Q: The target is a Knr4/Smi1-like domain-containing protein from Bacteroidota: MITIEKTIKELSKFSNQILEFNKPVEPVLIKEFENKYGLTLPNDYKFLLETTNGFSLIGTRVLGLHGNENIDSLEMVYKFEHFEVINPQPTYLIPFCNDGRGNFYCFDTLKQSKDGNSCSIVFWQSDIDYSNQEPEIVNENLSDWIDEVVIQWTLEDYDYDGNEK

The starting design is a 90-residue minibinder: MSEEKTIQEQYVEQMEKFLELLRKRFGNDPYFKEKEALLYILQFLDLDDEEAKEIVKKMQQLKRILLAGGATGNPDYASFLARKRRRRRR

Co-folded model of the target and the binder:
Amino acid sequence: MITIEKTIKELSKFSNQILEFNKPVEPVLIKEFENKYGLTLPNDYKFLLETTNGFSLIGTRVLGLHGNENIDSLEMVYKFEHFEVINPQPTYLIPFCNDGRGNFYCFDTLKQSKDGNSCSIVFWQSDIDYSNQEPEIVNENLSDWIDEVVIQWTLEDYDYDGNEK
Amino acid sequence: MSEEKTIQEQYVEQMEKFLELLRKRFGNDPYFKEKEALLYILQFLDLDDEEAKEIVKKMQQLKRILLAGGATGNPDYASFLARKRRRRRR
């Protein structure tokens, strides 16, 4: 919790020209998603949703819960990637960020932290056959992923005001 | 000039007609019906099961890409993460 809170605070330093936050999630949407799929969202992700229901920075979008009417929501992406595509993800993966090429950063809910608040982040490539391999583990938790992949990768090419370097 | 369509152009025209018919018939659930509709159309191309599956995989990948690009609202940003990841792998 403290680590995700500090990471959100760092994220909020970016200009509203390139950073878009949302209203906090309605708690019923968390319960409905978890009940529908028989899973528990990571506590650090729930903290993020309760602070901002997903967000975008430049071309990076972290999904939120918006009900079944929003095609760019965790609900619709989870349904598509697990039940409608010809090569579905294992159900214990939760895809929370499309990399822009149709590959996903996912929570691996089978790889929880010692304190139980986070999951490892894996990179799922939608056209790879995983029958004899596992998706790459890219970060140990959501806070590290946001700090590296969202914040630091953006700062390599843009400043906090969104000016390209 | 006599206009002879290639076999490829004939298939594209027939596929477009079938897609229009399928949209009229199945248009209330595009995610669920889209896979079924695509597999149905591909049966008319005399493909074996593996060829049909590969085409469906590619069309679903294109859908993922288009949805991600539309959601960003800026095509210059659409593949930012993928480009950053690719640089790190090399």

How does it sit on the target?

A: Every structure and change in binding described here is predicted rather than measured. The binder's helix 3 lies against target F80, E81 and I86 and the loop around target G102. Helix 4 reaches from that loop to target W153 and the acidic residues nearby.

Q: Binder R64 forms a salt bridge with target E81 and touches G102, F104 and S126. Is predicted binding lost with R to S at position 64?

A: Yes, it declines sharply, and no reliable pose emerges. Serine is probably too short to fill the site, and it has no charge to pair with target E81.

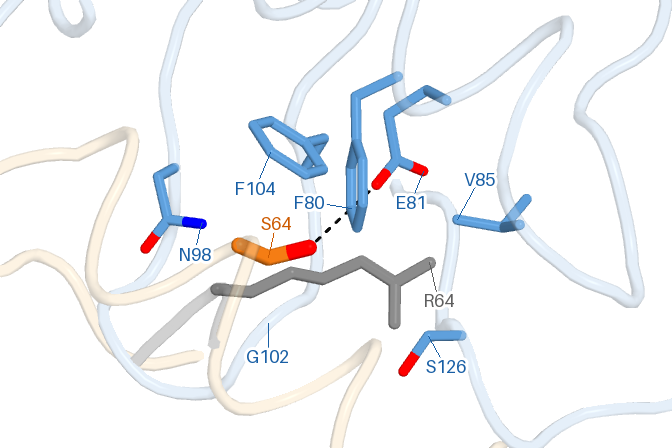
R to S at position 64, with the old side chain gray, the new one orange and target residues, including E81 and F104, blue. The close-ups each come from a single predicted structure, whose polar contacts are dashed; the text follows the consensus of the predictions, so the two can differ.

Q: Binder L81 rests against target T60, D99 and W153. Would L to F at position 81 help or hurt the modelled interaction?

A: Hurt. The ring finds no stable contact, the binder shifts, and its A82 loses a backbone hydrogen bond to target D99. Phenylalanine may be too bulky here.

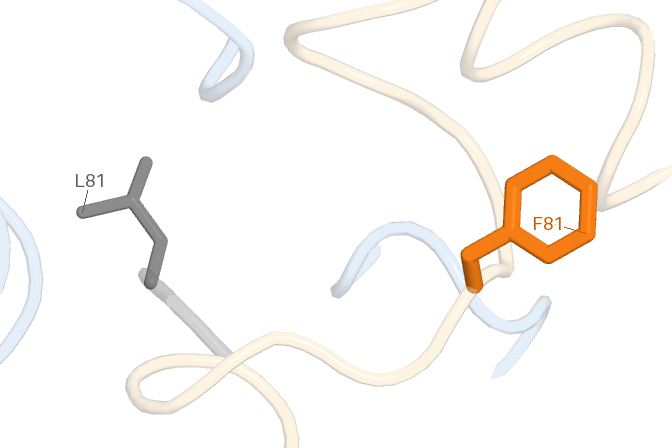
L to F at position 81, with the old binder superimposed on the new pose.

Q: Besides that backbone bond, binder A82 touches target R101. Could you check whether A to L at position 82 gives the target a stronger predicted partner than the parent sequence?

A: No, a far weaker one, with no dependable placement. The two backbones probably approach too closely to admit leucine.

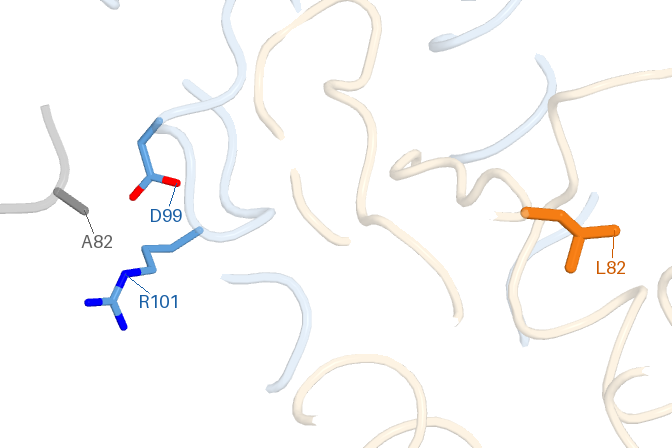
A to L at position 82, overlaid on the earlier pose beside target D99 and R101.

Q: Binder R87 only grazes target D157. Is the target expected to be bound less tightly after R to Y at position 87?

A: No, about equally tightly, so the parent sequence stays. Tyrosine makes no lasting contact, suggesting that this position contributes little.

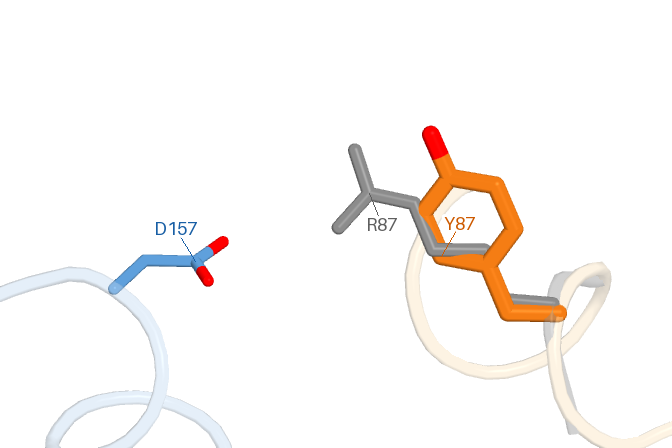
R to Y at position 87, with target D157.

Q: Binder R85 lies against target F123 and W153 and pairs with E136. Is computed binding lost with R to W at position 85?

A: Yes, it declines. Tryptophan still meets both aromatic residues, but the salt bridge disappears, which likely explains the cost.

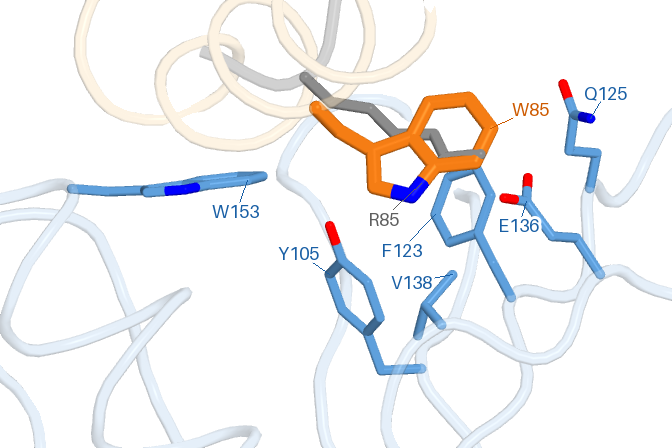
R to W at position 85, with target F123, E136 and W153.

Q: Binder Q60 touches target F80 and V85 and hydrogen bonds to the backbone of E84 and I86. Would Q to R at position 60 help or hurt the predicted interaction?

A: Hurt, badly, leaving the pose uncertain. Glutamine's amide can both donate and accept hydrogen bonds, an arrangement the longer arginine probably cannot reproduce.

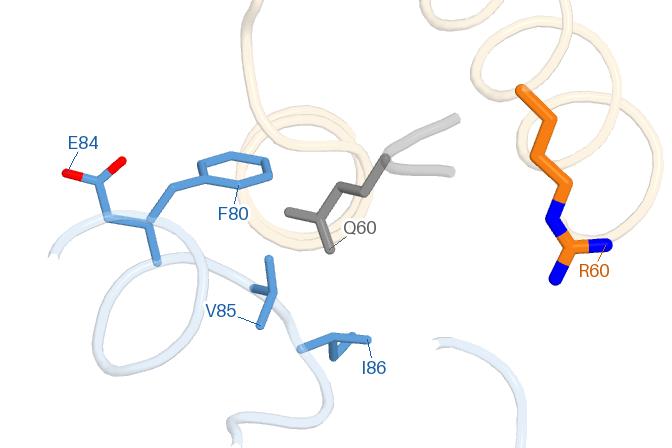
Q to R at position 60, overlaid on the earlier pose beside target F80, E84, V85 and I86.

Q: Back at binder L81, against target T60, D99 and W153, does L to A at position 81 make a stronger predicted partner than the parent sequence?

A: No, a weaker one. Alanine only brushes target T60 and W153, the binder moves, and its R88 leaves target W153. Since larger and smaller both fare worse, leucine's size seems to suit this site.

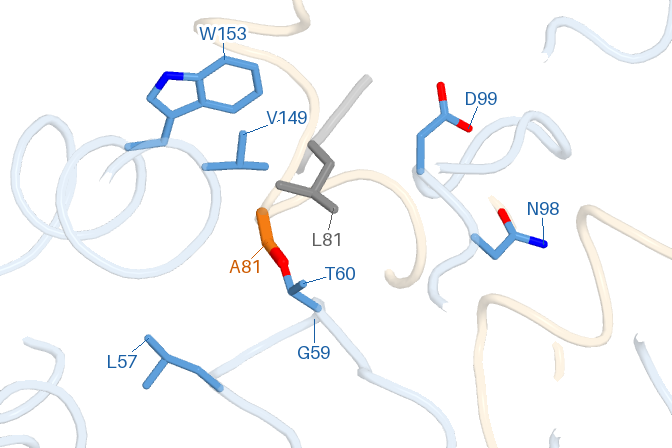
L to A at position 81, with target T60, D99 and W153.

Q: Binder T72 touches target G59. Will the modelled target be bound less tightly after T to D at position 72?

A: No, about equally tightly, and the substitution is not kept. Aspartate holds no regular contact, and binder Q61 and A71 lose contact with target G102 and R61, respectively. These contacts appear dispensable.

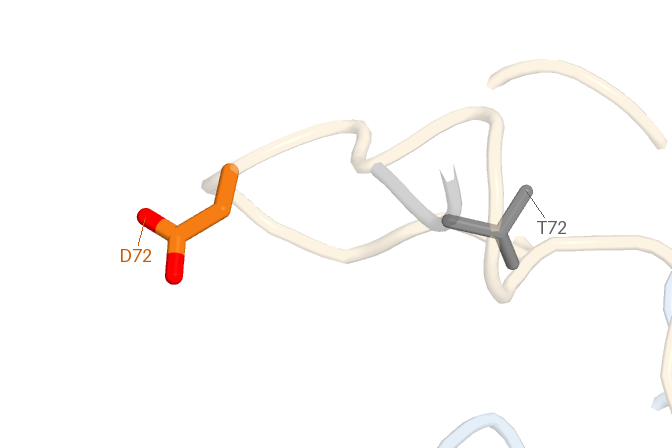
T to D at position 72, with the old binder superimposed on the new pose.

Q: Binder G70 has no consistent contact with the target. Is predicted binding lost with G to F at position 70?

A: No, it's gained, and this variant becomes the parent sequence. Phenylalanine makes no consistent contact either, and binder T72 leaves target G59, so the contacts don't explain the gain. Replacing a flexible glycine might steady helix 3.

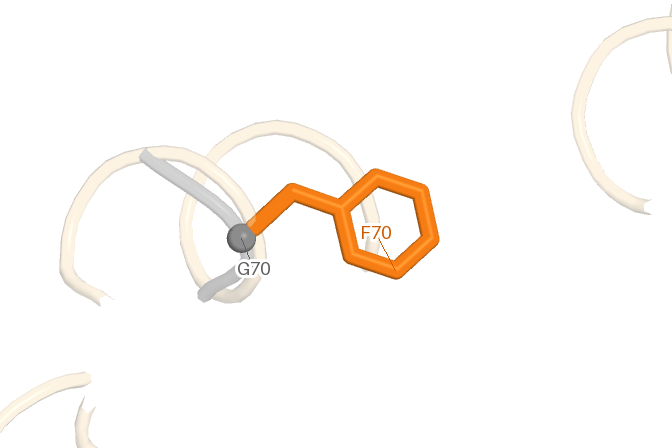
G to F at position 70 of the binder.

Q: Binder A78 lightly brushes target D99 and G100. Would A to G at position 78 help or hurt the computed interaction?

A: Hurt. Those light contacts persist, while binder T72 regains target G59 and binder A71 loses target D72. Glycine may loosen helix 4.

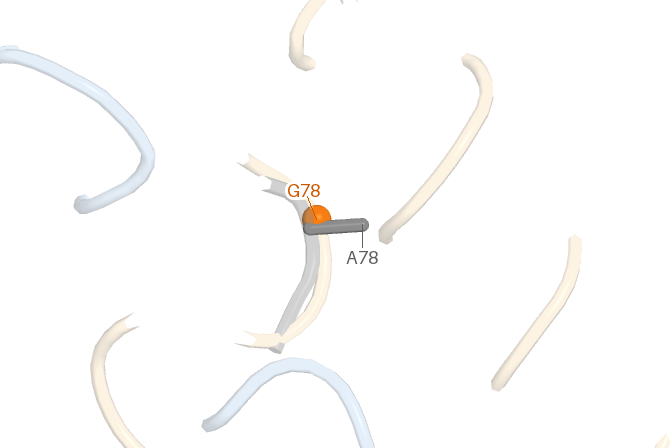
A to G at position 78 of the binder.

Q: Binder A68 sits against target N98. Could you check whether A to G at position 68 makes a stronger predicted partner than the parent sequence?

A: No, a weaker one. Glycine only skims target R61, N98 and G100. Losing the methyl group probably costs packing and helix stability, despite a new hydrogen bond from the backbone of binder L67 to target R61.

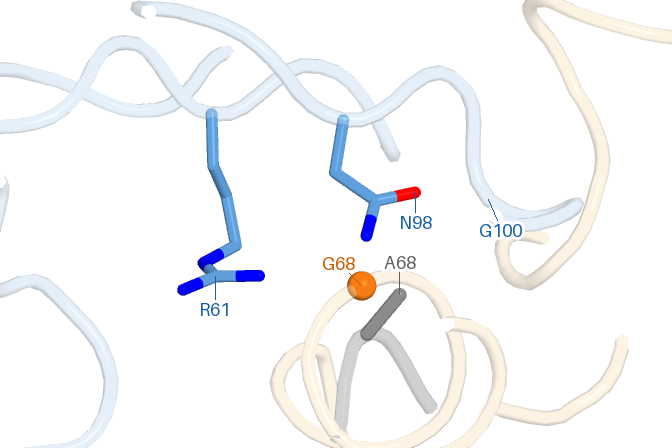
A to G at position 68, with target R61, N98 and G100.

Q: Binder R88 leans on target W153 and forms a salt bridge with E156. Is the target expected to be bound less tightly after R to E at position 88?

A: Yes, less tightly. Glutamate still touches target W153 but puts a negative charge beside E156. That reversal likely outweighs a new salt bridge between binder R87 and target D157.

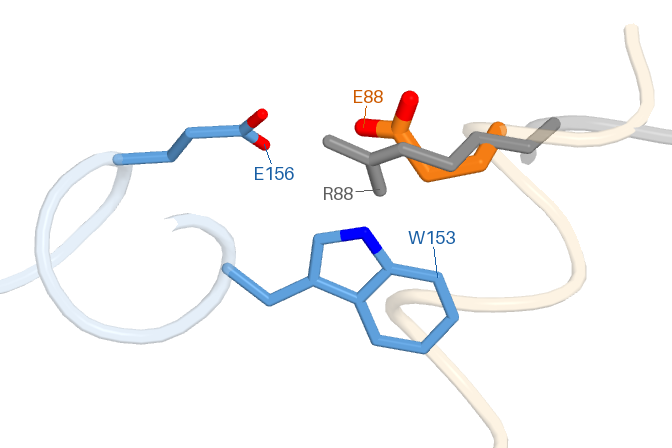
R to E at position 88, with target W153 and E156.

Q: Binder F18, in helix 1, makes no sustained target contact. Is modelled binding lost with F to H at position 18?

A: No, it's gained, and H18 joins F70 in the parent sequence. Histidine meets target I71 and F80 and hydrogen bonds to E84. Binder Q14 also engages target E84, and binder L21 reaches target E69. A ring that can hydrogen bond seems to draw helix 1 into the interface.

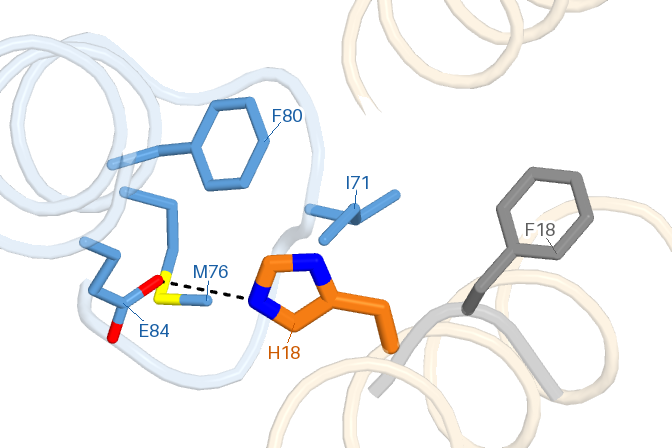
F to H at position 18, with the old binder superimposed on the new pose near target I71, F80 and E84.

Q: Binder L67 contacts target I71 and D72. Would L to R at position 67 help or hurt the predicted interaction?

A: Hurt. Arginine touches target D72 and M76, but target I71 loses contact with this residue and with binder H18 and L21. The substitution probably disrupts a hydrophobic cluster.

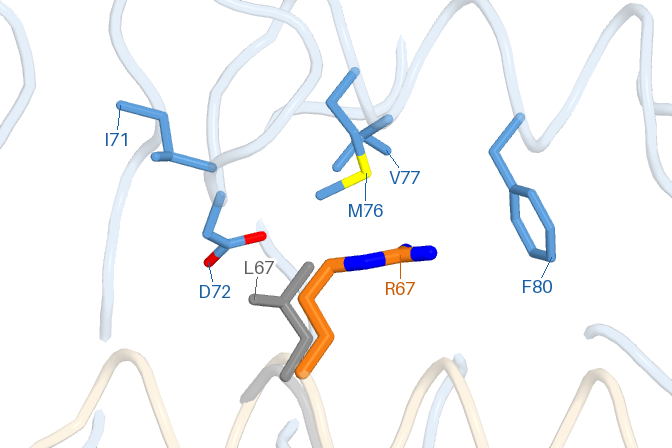
L to R at position 67, with target I71, D72 and M76.

Q: Binder H18 touches target I71 and F80 and hydrogen bonds to E84. Does H to R at position 18 give the target a stronger computed partner than the parent sequence?

A: No, a weaker one. Arginine merely grazes target M76, and binder R25 loses its hydrogen bond to target N70. The site seems to prefer a compact polar ring, which neither arginine nor phenylalanine supplies.

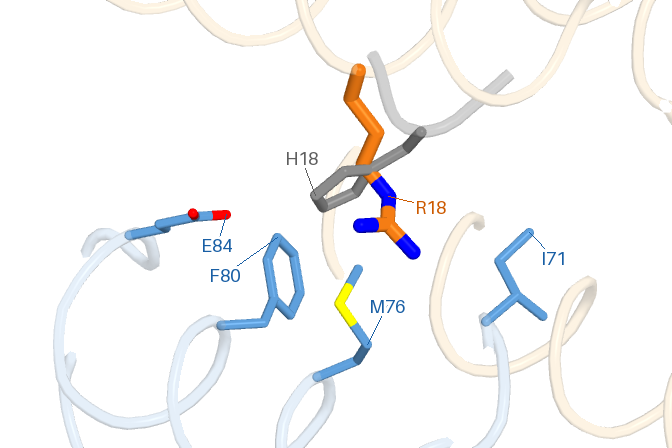
H to R at position 18, with target I71, M76, F80 and E84.

Q: Binder L21 rests on target E69 and I71. Will the modelled target be bound less tightly after L to M at position 21?

A: Yes, less tightly. Methionine keeps target E69 but trades I71 for M76, and binder H18 also loses target I71. Branched leucine may hold that patch together better.

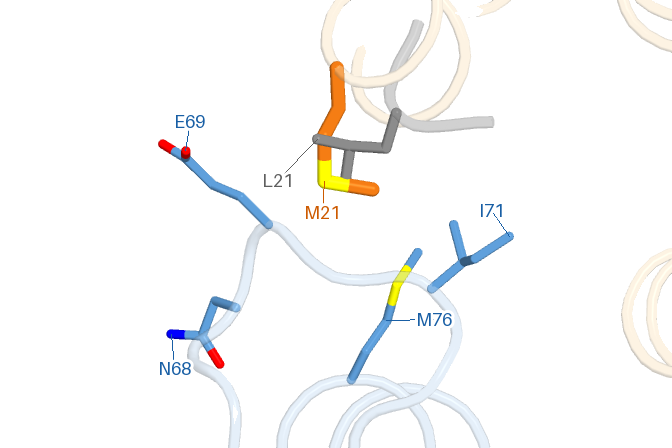
L to M at position 21, with target E69, I71 and M76.

Q: Binder K84 lies along target W153 and forms salt bridges with E156 and D157. Is predicted binding lost with K to R at position 84?

A: Yes, it declines. Arginine keeps the same packing and salt bridges, so the contacts leave this result unexplained.

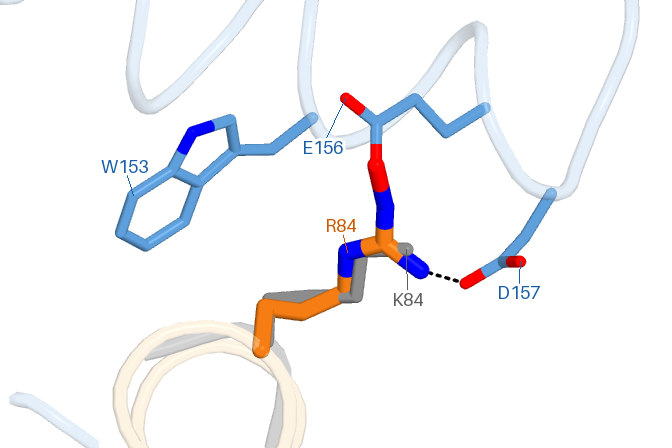
K to R at position 84, with target W153, E156 and D157.

Q: Binder K53 touches target I86. Would K to E at position 53 help or hurt the computed interaction?

A: Help, and the substitution is carried forward. Glutamate only brushes target I86, while binder S79 gains contact with target R101. That distant contact may contribute, but nothing local explains the gain.

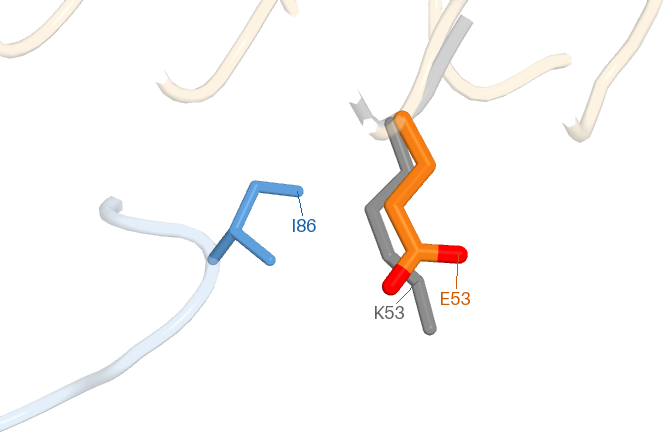
K to E at position 53, with target I86.

Q: Which design is best overall?

A: The variant combining G to F at position 70, F to H at position 18 and K to E at position 53. It is predicted to bind far better than the starting design, with a confidently modelled interface.

Its sequence is: MSEEKTIQEQYVEQMEKHLELLRKRFGNDPYFKEKEALLYILQFLDLDDEEAEEIVKKMQQLKRILLAGFATGNPDYASFLARKRRRRRR

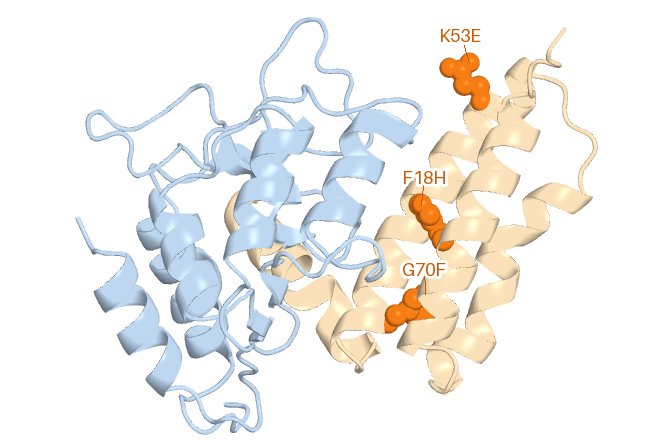
The final complex, with the target pale blue, the binder pale orange and the side chains that differ from the start as orange spheres.

Q: What does this target want from a binder?

A: In helix 3, the predictions favor an amide at binder position 60 for the backbone of target E84 and I86, and arginine at 64 for target E81. In helix 4, they favor leucine at 81 and a small residue at 82, beside target D99. Binder K84, R85 and R88 supply long, positive side chains that lie against target W153 and pair with E136, E156 and D157. Around target I71, the preference is for leucines at binder positions 21 and 67, plus histidine at 18, which also reaches target E84. Binder F70 and E53 are favored for less clear reasons.

The predictions argue most strongly against serine at binder position 64, arginine at 60 and leucine at 82. They also disfavor glycine at 68 or 78, removing the positive charge at 85 or reversing it at 88, and even conservative swaps at 21 and 84.